# Editing a nanobody against a bacterial PqqD family protein

The target was a bacterial protein of the PqqD family, whose members are generally known as small peptide-binding chaperones. The site combined an exposed β-strand, the loop leading into it and a neighboring helical surface.

Target sequence: MNASTGQLDIKFEKNPSVVTRKVAGETILVPITKSIGNEPCLYTLDDTATFLWERLDGQRTGRDLVNELALSYEVGQEQAVTDVQAFLEQLKSVELVRSL

Starting nanobody: QVQLVESGGGLVQAGGSLRLSCAASGYISSDYVMGWFRQAPGKEREGVAAMGSIPFFTLYADSVKGRFTISRDKGKNTVYLQMDSLKPEDTATYYCAAMLLRDLDTGAGQWGQGTQVTVSS

Folding the sequences together gives this model.
């Protein structure tokens, strides 16, 4: 049931195959192997996702990400947990992020 | 199950704009993204744009990035595709779809009936 519960204790890093670009204040991820339908695709991150992406360094755990998000964006702890878990699970499902 | 209904298609001159809407009736899981695919006669269906219900990111096909913008109403199951700087090669049937993020490459999910977009030169 709680497949994502252990994420808070796990360290995460960016998949090395993903290229990060900053264009006009937007963070864009360019995965070499991912597409939408039969088209190569680009992921444009919002501010929250950019904040988390920049902290995926192989040293921070999911819990570290939650604490930093809650502090920087003045959101409640429960909301920060929800956002970080959703972020990690979604990006892991398409191999932009990997767990250590 | 969800029913997806597209609207906003039509005929437009090259360089013009159209806005597509997709209304979903029924429940859409928070794990799903909603997005747009298109298919021209004699060609394979291709992805256009997608975004999740928790909008950390927006995906665009390279061919439309900078010209098309996907958006959604907060708290509603409606997504929009704003199409600017339209070209004749954008002519296609546009389909709204809802699916898991990992299924975007295969297109396994729920699909609307499609709306025709025709761009004349």
């Amino acid at each position: 049931m709680n497949a994502s519960t252990g994420q808070l204790d796990i360290k995460f890093e960016k998949n090395p195959s993903v290229v990060t670009r900053k264009v006009a204040g937007e963070t864009i991820l360019v995965p070499i192997t991912k597409s939408i339908g039969n088209e190569p695709c680009l992921y444009t991150l919002d501010d929250t996702a950019t904040f988390l992406w920049e902290r995926l360094d192989g040293q921070r755990t999911g819990r570290d990400l939650v604490n930093e998000l809650a502090l920087s964006y003045e959101v409640g702890q429960e909301q920060a947990v929800t956002d970080v878990q959703a972020f990690l699970e979604q990006l892991k499902s398409v191999e932009l992020v990997r767990s250590l | 199950q969800v029913q997806l209904v597209e609207s906003g298609g039509g005929l437009v001159q090259a360089g013009g704009s159209l806005r597509l809407s997709c209304a979903a009736s029924g429940y859409i899981s928070s794990d799903y993204v909603m997005g747009w695919f298109r298919q021209a006669p004699g060609k394979e269906r291709e992805g256009v744009a997608a975004m999740g219900s928790i909008p950390f990111f927006t995906l665009y096909a390279d061919s439309v990035k900078g010209r098309f913008t996907i958006s959604r109403d907060k708290g509603k199951n409606t997504v929009y595709l704003q199409m600017d700087s339209l070209k004749p090669e954008d002519t296609a049937t546009y389909y709204c779809a809802a699916m898991l993020l990992r299924d975007l490459d295969t297109g396994a999910g729920q699909w609307g009936q499609g709306t025709q977009v025709t761009v004349s030169s």

All structures were computer models, and the effects on binding were predicted from them rather than measured. Numbering runs sequentially along each chain, without an antibody scheme.

In the starting model, binder residues Phe56, Thr58, Tyr60 and Asp62, running from CDR2 into the framework, paired backbone to backbone with target Asp46, Thr44, Leu42 and Pro40. On one side, binder Phe56, Phe57 and Leu101 reached the helices. On the other, binder Phe37, Gly47 and Leu104 met the target loop at Ile36 and Gly37. Each candidate was made from, and compared with, the best design so far, called the reference.

1. F57V shortened a CDR2 side chain whose ring lay against target Tyr43, Leu45 and Leu91. The edit was computed to be unfavorable, and the starting design remained the reference. The variant could not be placed reliably on the target, so its contacts were unknown. Valine is hydrophobic too, but it probably lacked the reach to fill the space between strand and helix.

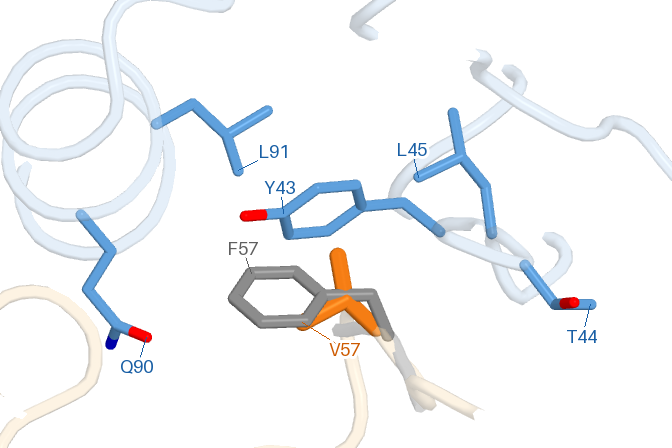
F57V is shown with the old side chain in gray, the new one in orange, and target Tyr43, Leu45, Leu91 and their neighbors in blue. Each close-up shows one of several predicted models, with close polar atoms joined by dashes; the description keeps to bonds found in a majority of the models.

2. F56N and L59Y changed CDR2 together. Phe56 had rested on target Asp83, Ala86 and Phe87 while its backbone bonded to Asp46, and Leu59 had touched target Tyr43. The pair was computed to be strongly unfavorable and was dropped. No dependable binding geometry emerged. Asparagine may have given up too much nonpolar surface, or tyrosine may have crowded the strand, but the two effects could not be separated.

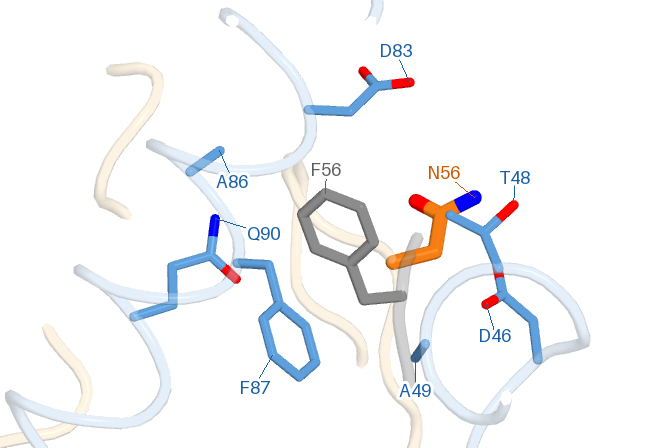
F56N, with the variant overlaid on the earlier design's pose, is shown near target Asp46, Asp83, Ala86 and Phe87.

3. T58F put an aromatic ring on the CDR2 residue whose main chain was hydrogen-bonded to target Thr44. The prediction was unfavorable, and the reference kept its threonine. How the variant would sit on the target was uncertain. A bulky ring plausibly got in the way where the two backbones had to approach closely.

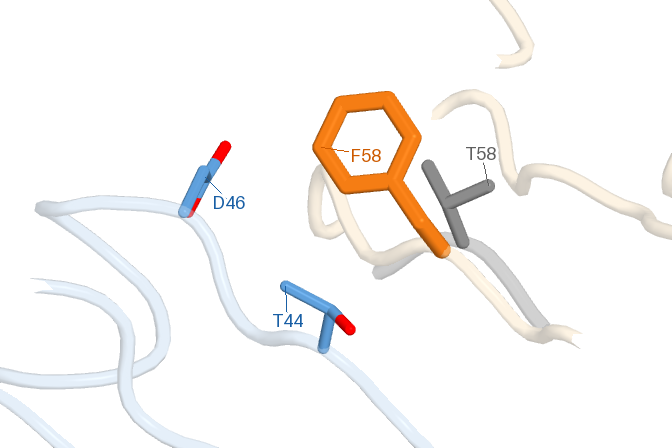
T58F is shown beside target Thr44 and Asp46.

4. T58A trimmed that same backbone partner of target Thr44 to a methyl side chain. This was computed to be favorable, and the candidate became the reference. Ala58 preserved the hydrogen bond, and binder Phe56 gained a contact with target Ala49. Taken with the phenylalanine result, this suggested that a small side chain let the segment settle more closely, and that the threonine hydroxyl was dispensable.

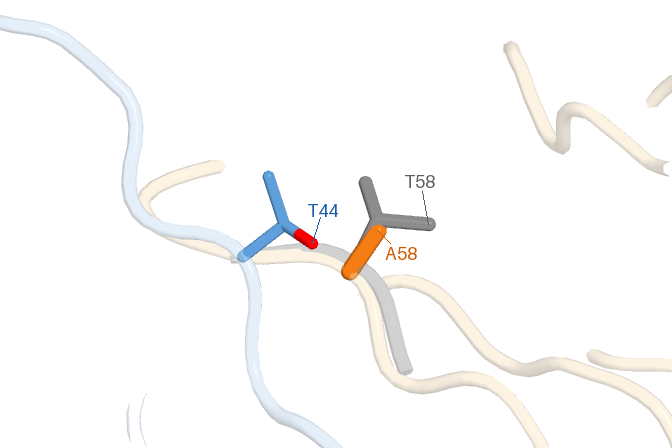
T58A is shown opposite target Thr44.

5. S30Q lengthened a CDR1 residue that only grazed target Gln90. The computed effect was neutral, so Ser30 stayed. Gln30 did form a hydrogen bond with Gln90 involving the backbone. At the rim of an interface, such a bond may do little more than repay the cost of displacing water and ordering a flexible side chain.

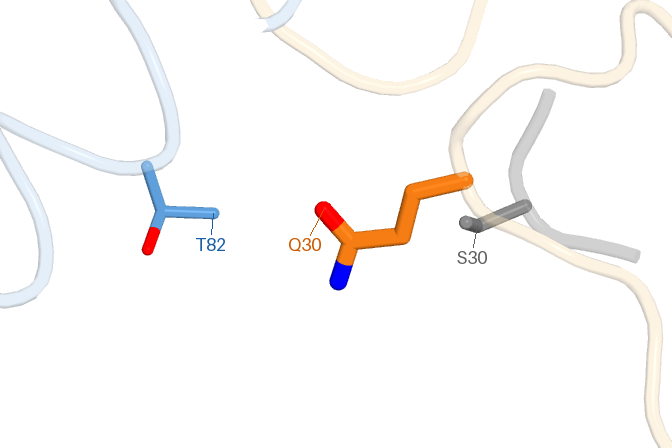
S30Q is shown with target Thr82.

6. G52P in CDR2 came with D105S in CDR3. Gly52 had no persistent target contact, while Asp105 lightly brushed target Ser35, Gly37 and Asn38. Together the edits were computed to be favorable, and both were carried forward. Pro52 now leaned on target Gln90, whereas Ser105 remained as loosely engaged as the aspartate had been. Binder Ile54 gained a backbone hydrogen bond to Gln90, and binder Leu59 reached target Ile36 and Cys41. Proline may have stiffened CDR2 in a useful shape, and removing a charge near the target loop may also have helped. Neither edit was tested alone.

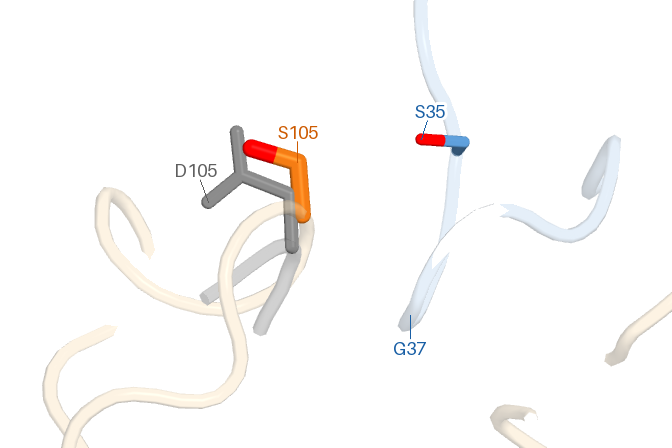
D105S is shown next to target Ser35 and Gly37.

7. F57Y added a hydroxyl to the binder ring seated among target Tyr43, Leu45 and Leu91. It came out unfavorable in the computation and was not kept. Tyr57 still met Tyr43 and Leu91 but lost Leu45, and binder Leu101 came away from target Gln90. The polar tip probably suited this nonpolar recess poorly and shifted the ring.

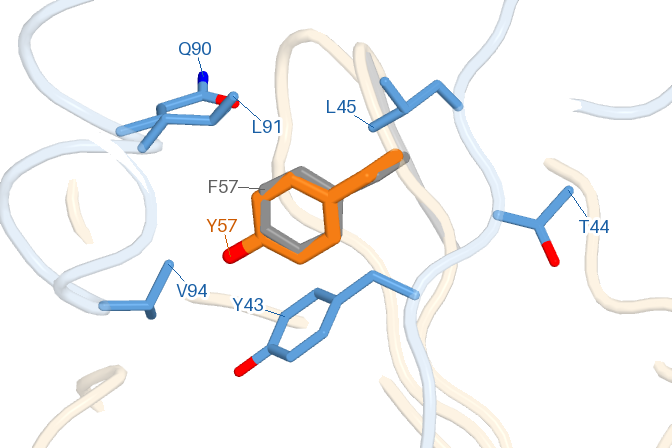
F57Y is shown among target Tyr43, Leu45, Gln90 and Leu91.

8. I54H replaced a CDR2 residue that engaged target Gln90 through a backbone hydrogen bond. Predicted binding was essentially unchanged, and the reference retained isoleucine. His54 kept that bond, added another to target Asp83 and lay against target Ala86. The cost of stripping water from these polar groups may have offset what the new interactions offered.

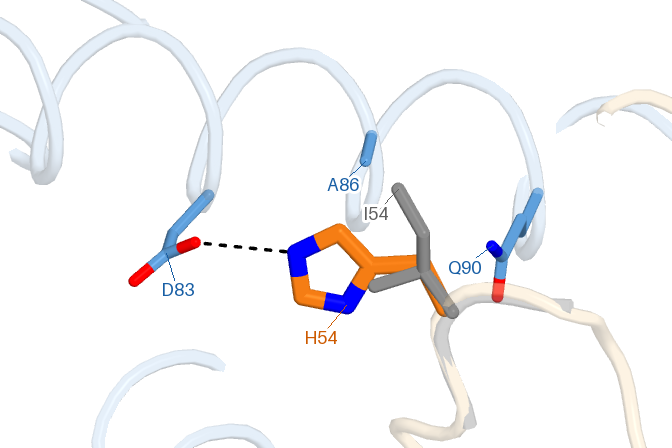
I54H is shown facing target Asp83, Ala86 and Gln90.

9. F57G removed the binder side chain that bridged target Tyr43, Leu45 and Leu91. The computed effect was strongly unfavorable, and the reference stood. The model no longer gave a trustworthy arrangement of the two proteins. Glycine presumably emptied the recess and also loosened the backbone in the middle of the pairing segment.

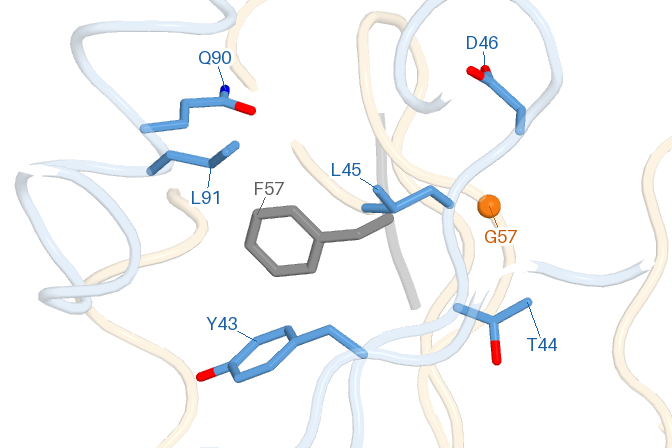
F57G is shown with target Tyr43, Leu45 and Leu91.

10. F57Y was combined with S105R. Binder Phe57 had contacted target Tyr43, Leu45 and Leu91, and Ser105 had skimmed target Ser35, Gly37 and Asn38. The combination was computed to be unfavorable, and neither edit was adopted. Tyr57 again lost Leu45, and Arg105 made only glancing contact with Ser35 and Gly37. Binder Leu101 left target Gln90, and the backbone bond from binder Gly47 to target Ile36 disappeared. Tyrosine alone had already been a setback, so arginine evidently did not rescue it, though its own effect remained unclear.

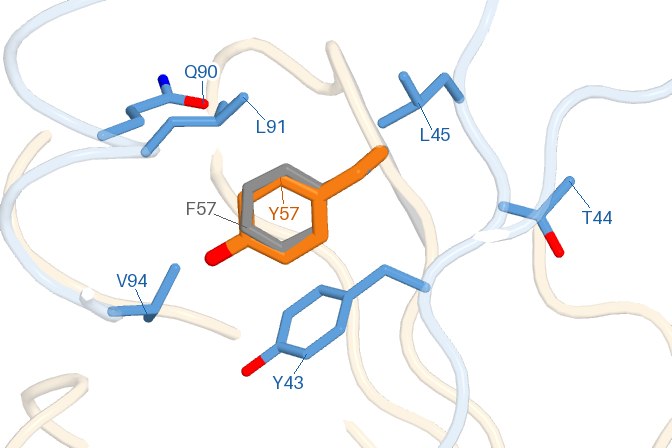
F57Y is shown for this candidate against target Tyr43, Leu45, Leu91 and Val94.

11. F56W enlarged the CDR2 ring that by now touched target Thr48, Ala49, Asp83, Ala86 and Phe87, with its backbone bonded to Asp46. The candidate was computed to be on a par with the reference, and Phe56 stayed. Trp56 held the backbone bond but, of those packing partners, kept only Asp83 and Phe87. Binder Arg102 gained target Ser93, while binder Pro52 and Ile54 lost their hold on target Gln90 and binder Leu59 lost target Ile36. The site seemed to accept a larger aromatic group, with rearrangements that canceled any advantage.

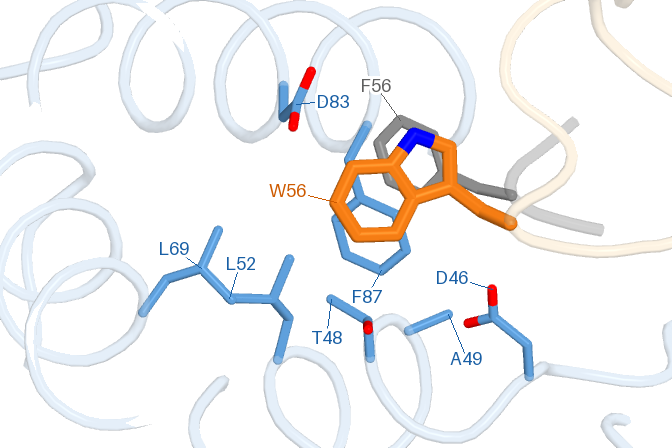
F56W is shown surrounded by target Asp46, Thr48, Ala49, Asp83 and Phe87.

12. L104V shortened a CDR3 residue whose main chain bonded to target Gly37. The computation found it favorable, and Val104 entered the reference. The valine kept that bond and settled against target Ile36. Next door, binder Ser105 formed backbone hydrogen bonds with target Gly37 and Asn38, and farther away binder Phe57 touched target Gln90. A β-branched residue prefers an extended backbone, which may have aligned this part of CDR3 with the target loop.

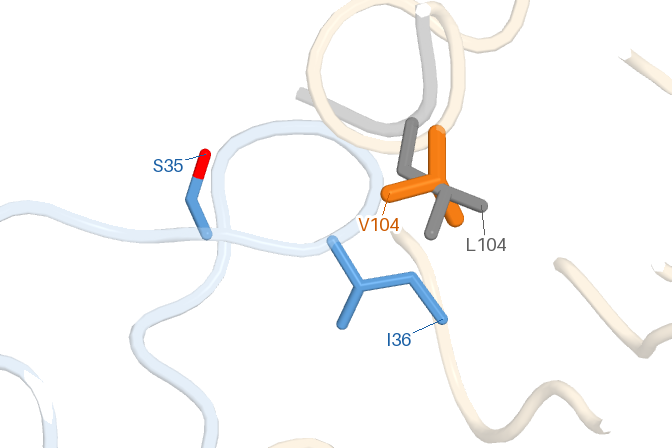
L104V is shown alongside target Ser35 and Ile36.

13. S53V altered a CDR2 residue with no lasting contact to the target. It was computed to be favorable and was carried forward. Val53 made no lasting contact either, so the contacts did not explain the gain. An influence on the shape of CDR2 was one possibility.

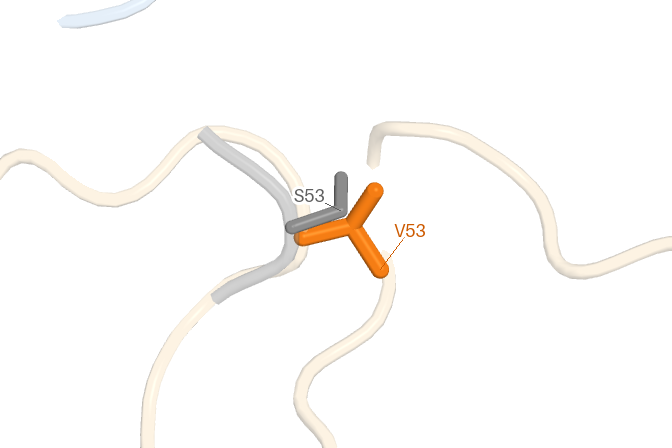
S53V is shown with no target residue near enough to draw.

14. I54P and L59A were made together in CDR2. Ile54 had lain against target Ala86 with a backbone bond to Gln90, and Leu59 had spanned target Ile36, Cys41 and Tyr43. The predicted result was strongly unfavorable, and both were discarded. Pro54 kept the isoleucine's contacts, but Ala59 reached only Tyr43. Binder Phe37 lost target Ile36 and Gly37, and binder Gly47 lost its bond to Ile36, although binder Phe57 and Leu101 picked up target Val94 and Ser93, respectively. The pattern suggested that leucine had helped hold the target loop against the framework, but a penalty from proline could not be excluded.

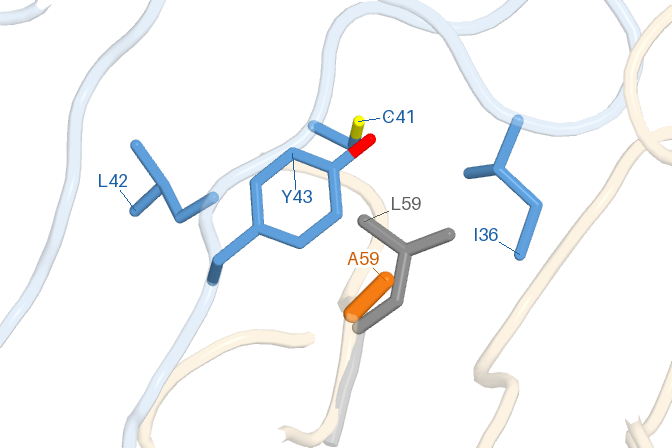
L59A is shown with target Ile36, Cys41, Leu42 and Tyr43.

15. I28L exchanged isomeric side chains at a CDR1 position that did not consistently meet the target. The edit was computed to be neutral and was not retained. Binder Leu28 likewise stayed clear, probably leaving so conservative a change little to act on.

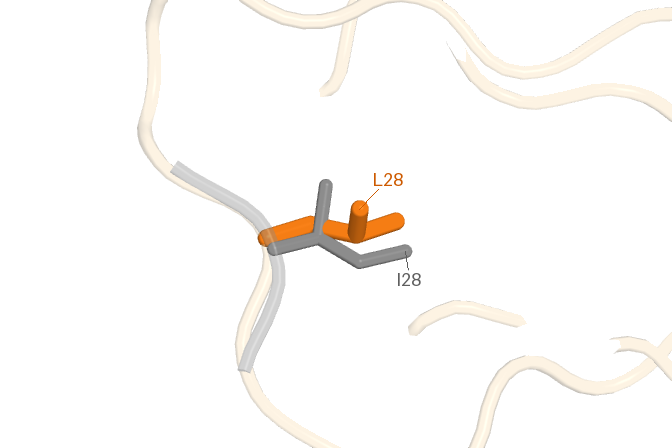
I28L is shown without target residues, as none lay close by.

16. V33A reduced another CDR1 side chain that lacked a stable target partner. It made no appreciable difference to the prediction, and the reference kept Val33. Ala33 found no partner either, suggesting that the interface depended little on this side chain.

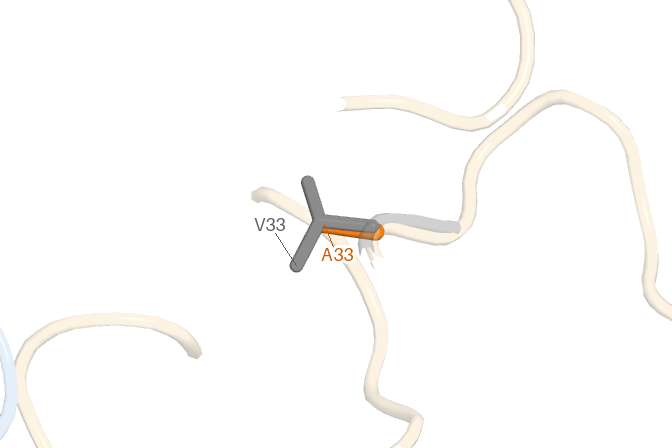
V33A is shown with no target residue in drawing range.

The best design was candidate 13, carrying G52P, S53V, T58A, L104V and D105S. It was computed to be far more favorable than the start, and its interface was modeled with confidence.

Final nanobody: QVQLVESGGGLVQAGGSLRLSCAASGYISSDYVMGWFRQAPGKEREGVAAMPVIPFFALYADSVKGRFTISRDKGKNTVYLQMDSLKPEDTATYYCAAMLLRDVSTGAGQWGQGTQVTVSS

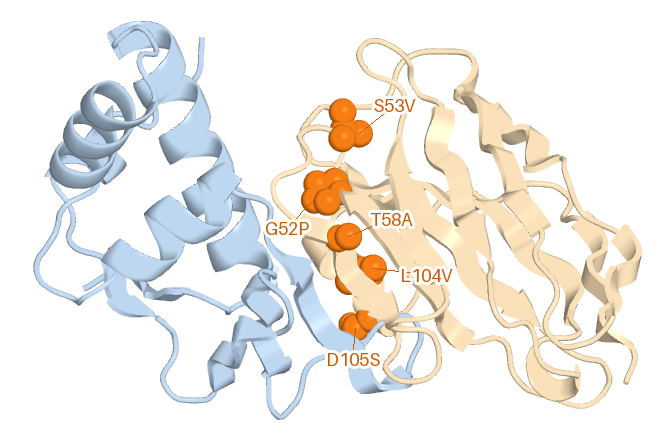
The final complex is shown with the target in pale blue, the binder in pale orange and the side chains that differ from the start as orange spheres.

Against this target, the predictions favored a binder that paired its backbone along target Pro40 to Asp46 and supported that pairing with nonpolar side chains. Binder position 57 was the most demanding of those tested, preferring phenylalanine against target Tyr43, Leu45 and Leu91. Binder position 56 accepted phenylalanine or tryptophan, and position 58 did best with alanine. At the target loop, the favored arrangement had binder Leu59 and Val104 against Ile36, with the CDR3 backbone bonded to Gly37 and Asn38. Binder Pro52 and Ser105 were favored as a pair, and Val53 for no visible reason. Framework contacts, including the salt bridge from binder Lys65 to target Glu26, were present at both start and finish but were never edited.

The predictions argued against shrinking binder Phe57 or giving it a hydroxyl, placing a large ring at 58, and making either the F56N/L59Y or the I54P/L59A pair. Extra hydrogen bonds from binder positions 30 and 54 brought no predicted benefit.